# Mutating a minibinder against a PepSY-like domain

The target was a beta-lactamase-inhibitor-like PepSY-like domain-containing protein from Sutterella megalosphaeroides. The site lay mostly on its strands, where Leu86, Gly87 and Tyr113 sat among charged residues such as Asp62, Asp101 and Arg114.

Target sequence: MADAVPEVVRAYVQTTFGDIPRIEWDFDEDTNTFEADFELAGDREVELRIRPDGTLFSAKEDVPASEIPEYVKAAALKEIPGARILGANKLTDRTGTVLWDVGLRATNNGRFYRNVRIPEQQLKR

Starting binder, 65 residues: FSNYFLKKILPPEVLKKVREKLSKYSPNKNYTLPFSLIHDGKKYFFRFAYENGFETPTEIDIKEV

Structure prediction before any mutation:
Amino acid sequence: MADAVPEVVRAYVQTTFGDIPRIEWDFDEDTNTFEADFELAGDREVELRIRPDGTLFSAKEDVPASEIPEYVKAAALKEIPGARILGANKLTDRTGTVLWDVGLRATNNGRFYRNVRIPEQQLKR
Amino acid sequence: FSNYFLKKILPPEVLKKVREKLSKYSPNKNYTLPFSLIHDGKKYFFRFAYENGFETPTEIDIKEV
């Protein structure tokens, strides 16, 4: 049942992302979370699941190549040397663990695309 | 589902067909889904892998011919 979105849930979005003109709200009864779907500038989609108390349950955020942390890009290129980074999805799970799902074009062949998943914790130095 | 680099590489019509294909499969199972599509004379080979407990593919491989 998704009658009204609690103020603390709406506040999470405003505090974290600013004033968003159009948010598509839904409620997931299986996880007891409010789902927020919206776009940032540049066709960047954000999908959040927020608990009724206003804490984050999970997130999936589009991240352009220019905004991917350098240590994430370095780890991805170590797995596929010579590749071109196209962008990523930043995934935050219910424990707060962040995983970078990096999209790559393998340049050896010119026409191959694949992802590599880079955990944030293993990349911190 | 939404995946940023797929939006960057696939024509919108191809992406729509990929989303439709993937929507037929449950995220509660481990499986690999290979398939191909032809669009505007180009052939695309896809391989998507799902892991139990994930809502989106954990592995994505795409070859364009």

All structures and binding effects here were calculated, not measured. Each mutant was made from, and compared with, the working design, meaning the best so far. Mutated positions always belong to the binder.

## Ser2 to Asp and Glu55 to Asp

Ser2, in a loop, hydrogen-bonded to target Glu45 and Lys60, while Glu55 had no steady target contact. The mutant was predicted to bind worse. No reliable pose emerged. Asp2 may have repelled Glu45, though neither mutation was tested alone.

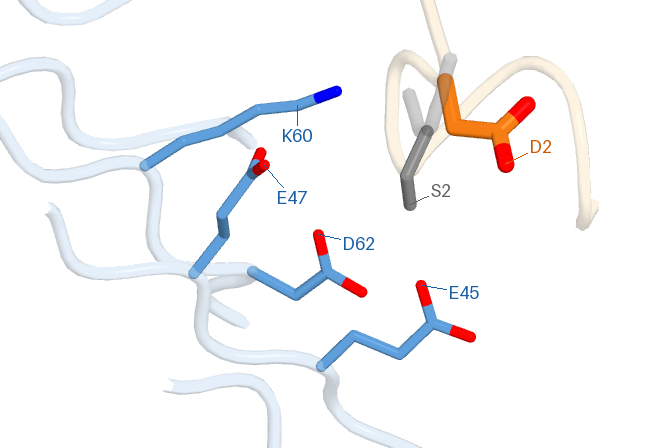
Ser2 to Asp near Glu45 and Lys60, with the old side chain gray, the new one orange and target residues blue. These views use one predicted model apiece and draw its polar contacts as dashes; the text counts only contacts that most of the models share.

## Tyr4 to Phe and Asp61 to Pro

Tyr4, in the first helix, lay against target Asp62, Val63, Pro64 and Gly87, and Asp61 formed a salt bridge with target Arg114. Predicted affinity decreased sharply, and the placement was uncertain. Proline removes the charge and can distort a strand, but the lost tyrosine hydroxyl could also have mattered.

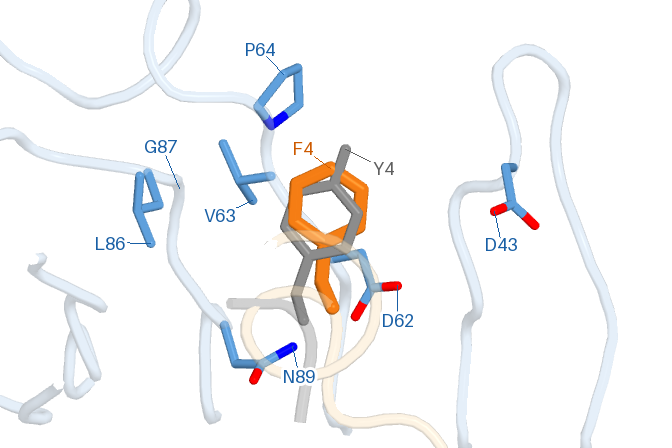
Tyr4 to Phe near target Asp62, Val63 and Pro64.

## Lys7 to Arg

Lys7 paired with target Glu45 and Asp62 and hydrogen-bonded to the Asp43 backbone. The mutation was predicted to be neutral, so lysine stayed. Arginine kept these interactions and added a salt bridge to Asp43, suggesting that either positive side chain suited this acidic patch.

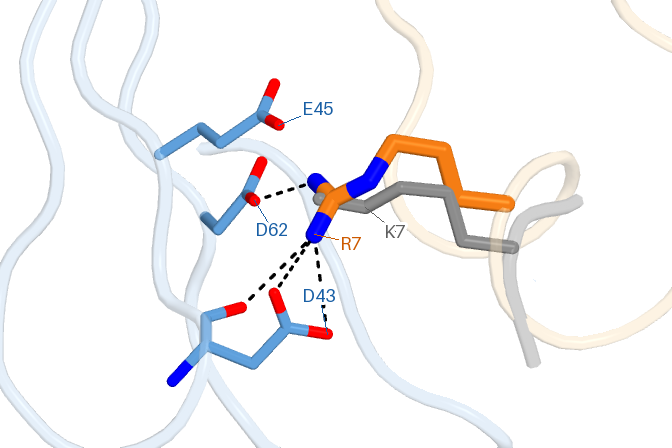
Lys7 to Arg near target Asp43, Glu45 and Asp62.

## Glu59 to Met

Glu59, in the third strand, only grazed target Asn115. The calculation strongly disfavored methionine and gave no dependable pose. So slight an original contact did not explain the result.

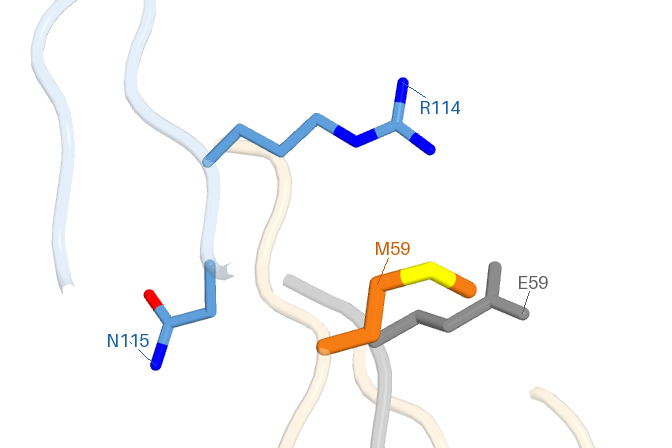
Glu59 to Met near target Arg114 and Asn115.

## Tyr4 to His

Besides its ring packing, Tyr4 made a backbone hydrogen bond with target Asn89. Histidine was predicted to be deleterious. It hydrogen-bonded to target Asp62 but lost Val63, Pro64 and Gly87, probably because the smaller, more polar ring covered less surface.

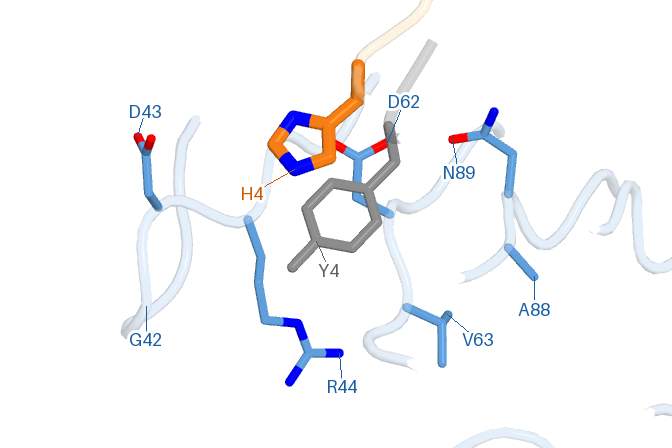
Tyr4 to His near target Asp62, Val63 and Asn89.

## Tyr4 to Gln

Glutamine next replaced the ring spanning target Asp62 to Pro64. Predicted affinity decreased. The binder shifted, and Gln4 engaged only Asp62. Again, a hydrogen bond seemed a poor substitute for broad packing.

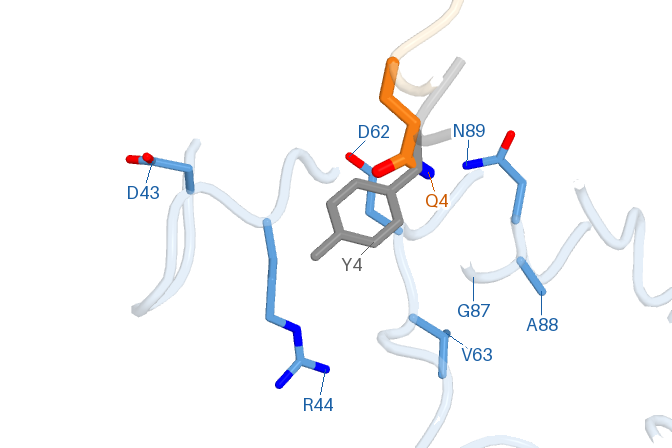
Tyr4 to Gln near target Asp62, Val63 and Gly87.

## Lys8 to Gln and Ile62 to Val

Lys8 brushed target Leu86, while Ile62 packed against target Tyr113 and paired with its backbone. This mutant was predicted to bind better and became the working design. Gln8 hydrogen-bonded to the Leu86 backbone, and Val62 kept isoleucine's contacts. The new bond may have helped, but the two effects could not be separated.

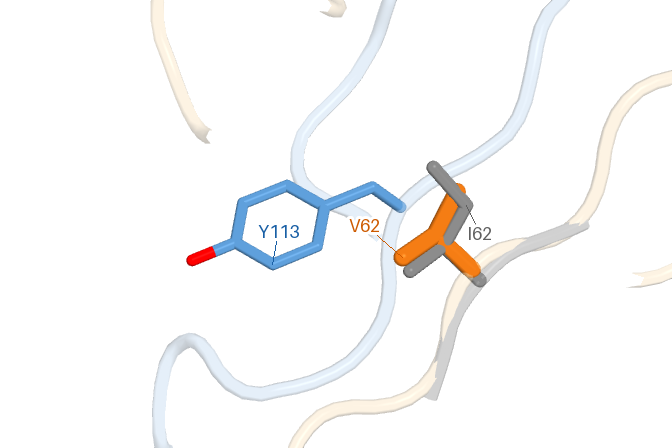
Ile62 to Val beside target Tyr113.

## Ser2 to Asn

Ser2 still hydrogen-bonded to target Glu45 and, through the backbone, Lys60. The calculation favored asparagine, which was carried forward. Asn2 kept both bonds, and binder Tyr4 gained packing against target Ala88, though salt bridges were lost elsewhere. The contacts offered no clear explanation.

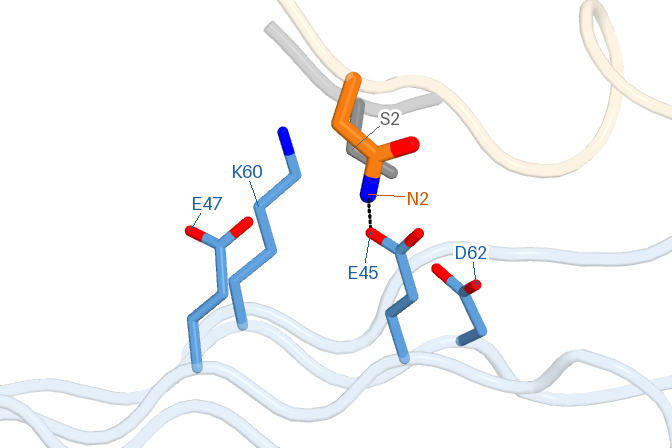
Ser2 to Asn near target Glu45 and Lys60.

## Phe5 to Tyr and Glu51 to Thr

Phe5 rested on target Leu86, Gly103, Arg114 and Asn115, and Glu51 formed a salt bridge with target Arg117. The pair was predicted to be strongly deleterious, with no trustworthy pose. The added hydroxyl, the lost charge or both could have been responsible.

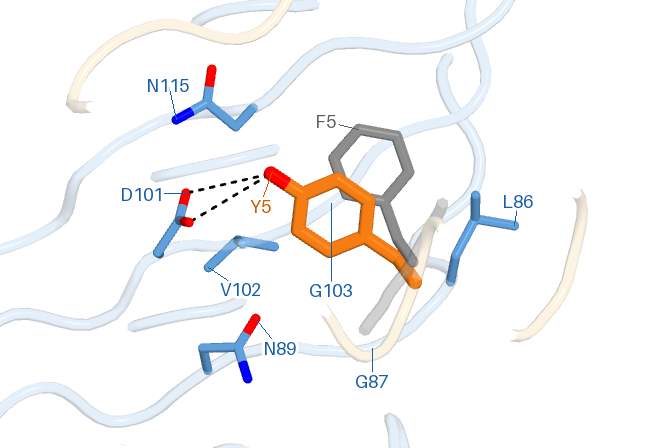
Phe5 to Tyr near target Leu86, Gly103 and Asn115.

## Phe5 to Tyr and Val62 to Ile

Phe5 lay over target Leu86 and Gly103, and Val62 against target Tyr113. Predicted affinity fell steeply. Tyr5 hydrogen-bonded to target Asp101 and reached Ala88 and Tyr113, but left Arg114 and Asn115. Ile62 matched valine's contacts and had been present at the start, making tyrosine the likelier, though unproven, cause.

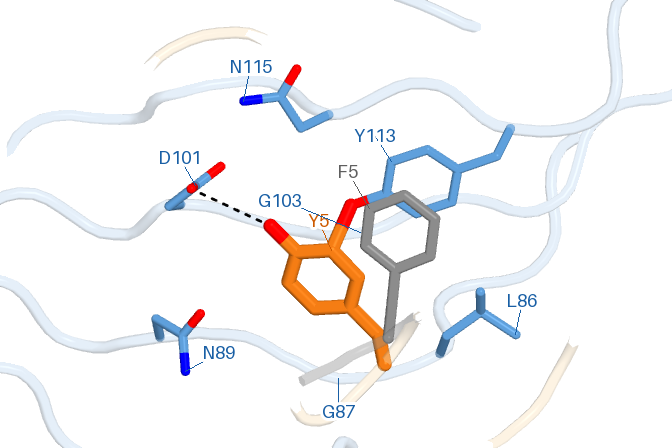
Phe5 to Tyr near target Leu86, Asp101 and Tyr113.

## Tyr4 to Arg

Tyr4 now covered target Ala88 as well as Asp62, Val63, Pro64 and Gly87. The calculation disfavored arginine. In a shifted pose, Arg4 formed a salt bridge with Asp62 and hydrogen bonds with Ala88 and Asn89. These apparently could not make up for the lost ring packing.

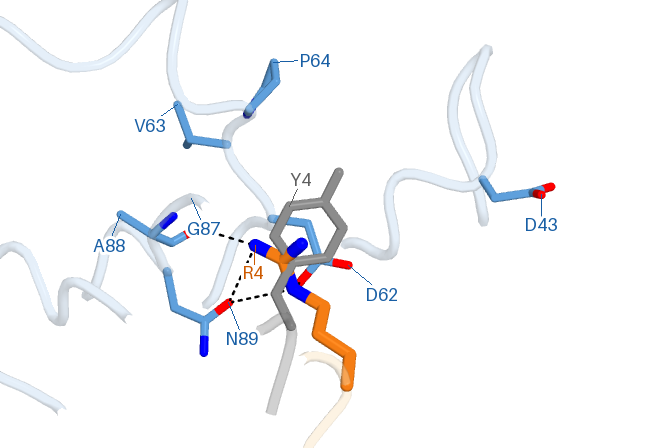
Tyr4 to Arg near target Asp62, Ala88 and Asn89.

## Phe5 to Asp

Aspartate replaced the ring lying on target Leu86 and Gly103. The mutant was predicted to bind far worse and could not be placed reliably. A short, charged side chain would probably pack poorly here and might repel target Asp101.

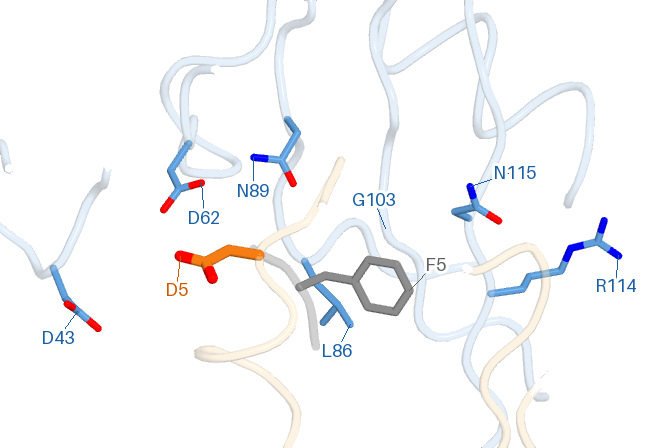
Phe5 to Asp, laid onto the earlier pose, near target Leu86 and Gly103.

## Val62 to Ala and Glu64 to Leu

Val62 and Glu64 packed against, and paired backbones with, target Tyr113 and Arg111, respectively. Predicted affinity decreased greatly. The pose shifted, Ala62 paired with Arg111 instead, and Leu64 had no steady contact. The strand seemed to have slipped out of register, through either mutation or both.

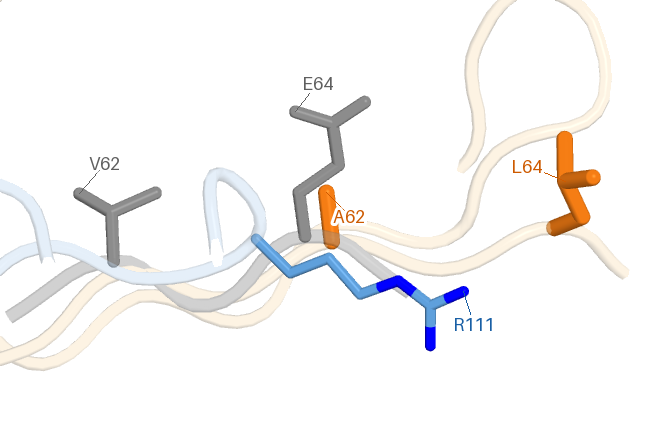
Val62 to Ala and Glu64 to Leu near target Arg111, with the old binder laid onto the new pose.

## Phe5 to Gln

Phe5 still touched target Leu86, Gly103, Arg114 and Asn115. Glutamine was predicted to be beneficial and joined the working design. It lay against target Gly87, Ala88, Gly103 and Tyr113 and hydrogen-bonded to the Asp101 backbone. The binder shifted, with Asn2 moving to target Asp101 and Leu6 meeting Tyr113. A slim, neutral side chain plausibly fitted over the glycines while reaching exposed backbone.

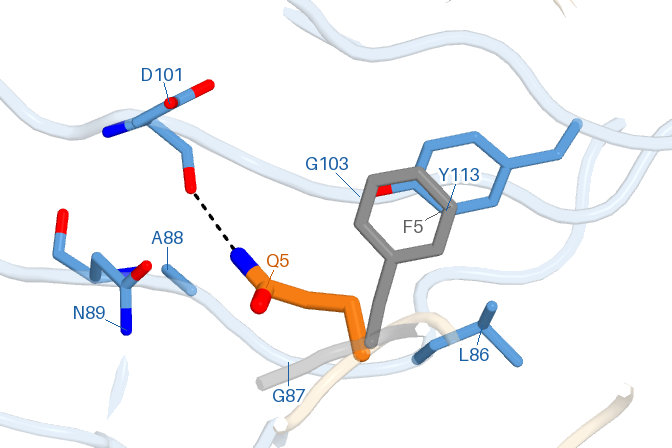
Phe5 to Gln near target Gly87, Asp101, Gly103 and Tyr113.

## Gln5 to Trp and Asp61 to Glu

Gln5 bonded to the target's Asp101 backbone, while Asp61 now formed a salt bridge with target Arg111 and touched Arg114. The calculation heavily disfavored this mutant. The pose moved, Trp5 lay on target Leu86, Gly103 and Tyr113 to Asn115, and Glu61 touched only Phe112. Both polar interactions were gone, and either loss may have contributed.

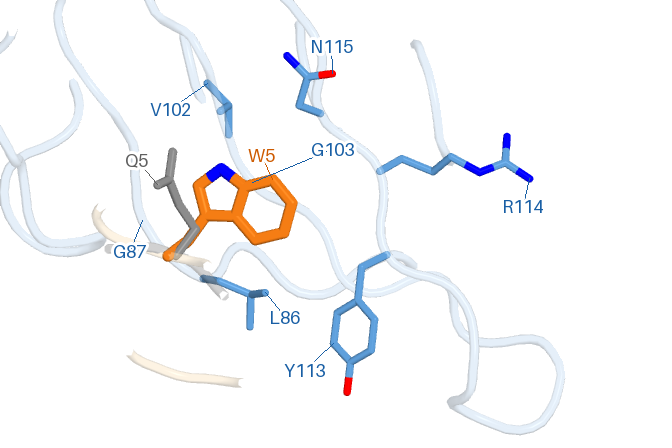
Gln5 to Trp near target Leu86, Gly103 and Tyr113.

## Phe54 to Glu

Phe54, in a loop, lightly touched target Leu99 and Arg117. Glutamate was predicted to be highly deleterious and yielded no reliable pose. The sparse contacts did not account for this, though the ring may have supported the binder's own fold.

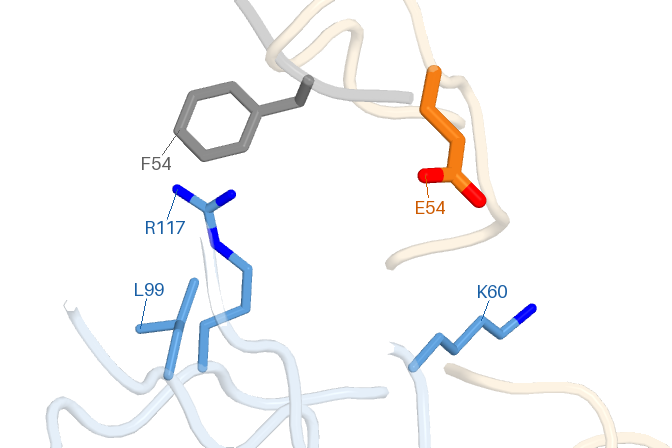
Phe54 to Glu, laid onto the earlier pose, near target Leu99 and Arg117.

## What the target wants from a binder

The best design carried Ser2 to Asn, Phe5 to Gln, Lys8 to Gln and Ile62 to Val. It was predicted to bind far better than the start, with a confidently modelled interface.

Final binder: FNNYQLKQILPPEVLKKVREKLSKYSPNKNYTLPFSLIHDGKKYFFRFAYENGFETPTEIDVKEV

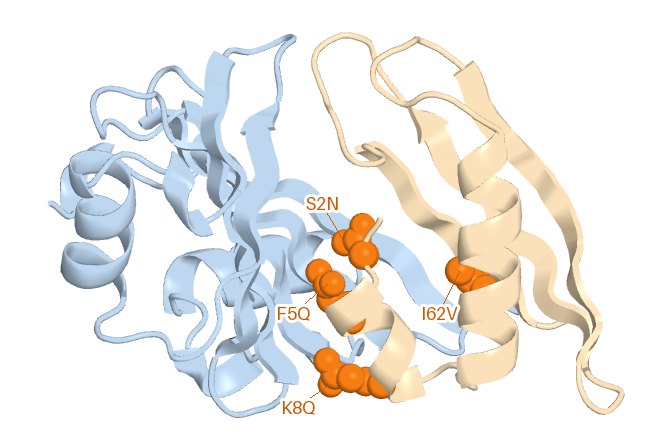
The final complex, with the target pale blue, the binder pale orange and the mutated side chains as orange spheres.

The predictions favored a helix lying across the target's strands, together with a binder strand pairing through Ile60, Val62 and Glu64 with the target backbone from Gly110 to Asn115.

In and near the helix, they favored tyrosine at binder position 4 for packing on target Asp62 to Pro64, and neutral amides at 2 and 5 for bonding to target Asp101. Lysine or arginine served at 7, by the acidic patch. Gln8 reached the target's Leu86 backbone, although it was only tested together with Val62. On the strand, the preferred designs kept Asp61 near the target's arginines and a branched hydrophobic residue at 62 against Tyr113.

The predictions argued against trading Tyr4's ring for polar contacts, or placing aspartate at 5. Larger aromatics at 5 and trimming Val62 to alanine also looked risky, but were seen only in double mutants. Even binder Phe54 and Glu59, which scarcely met the target, were better left alone than swapped for the residues tried.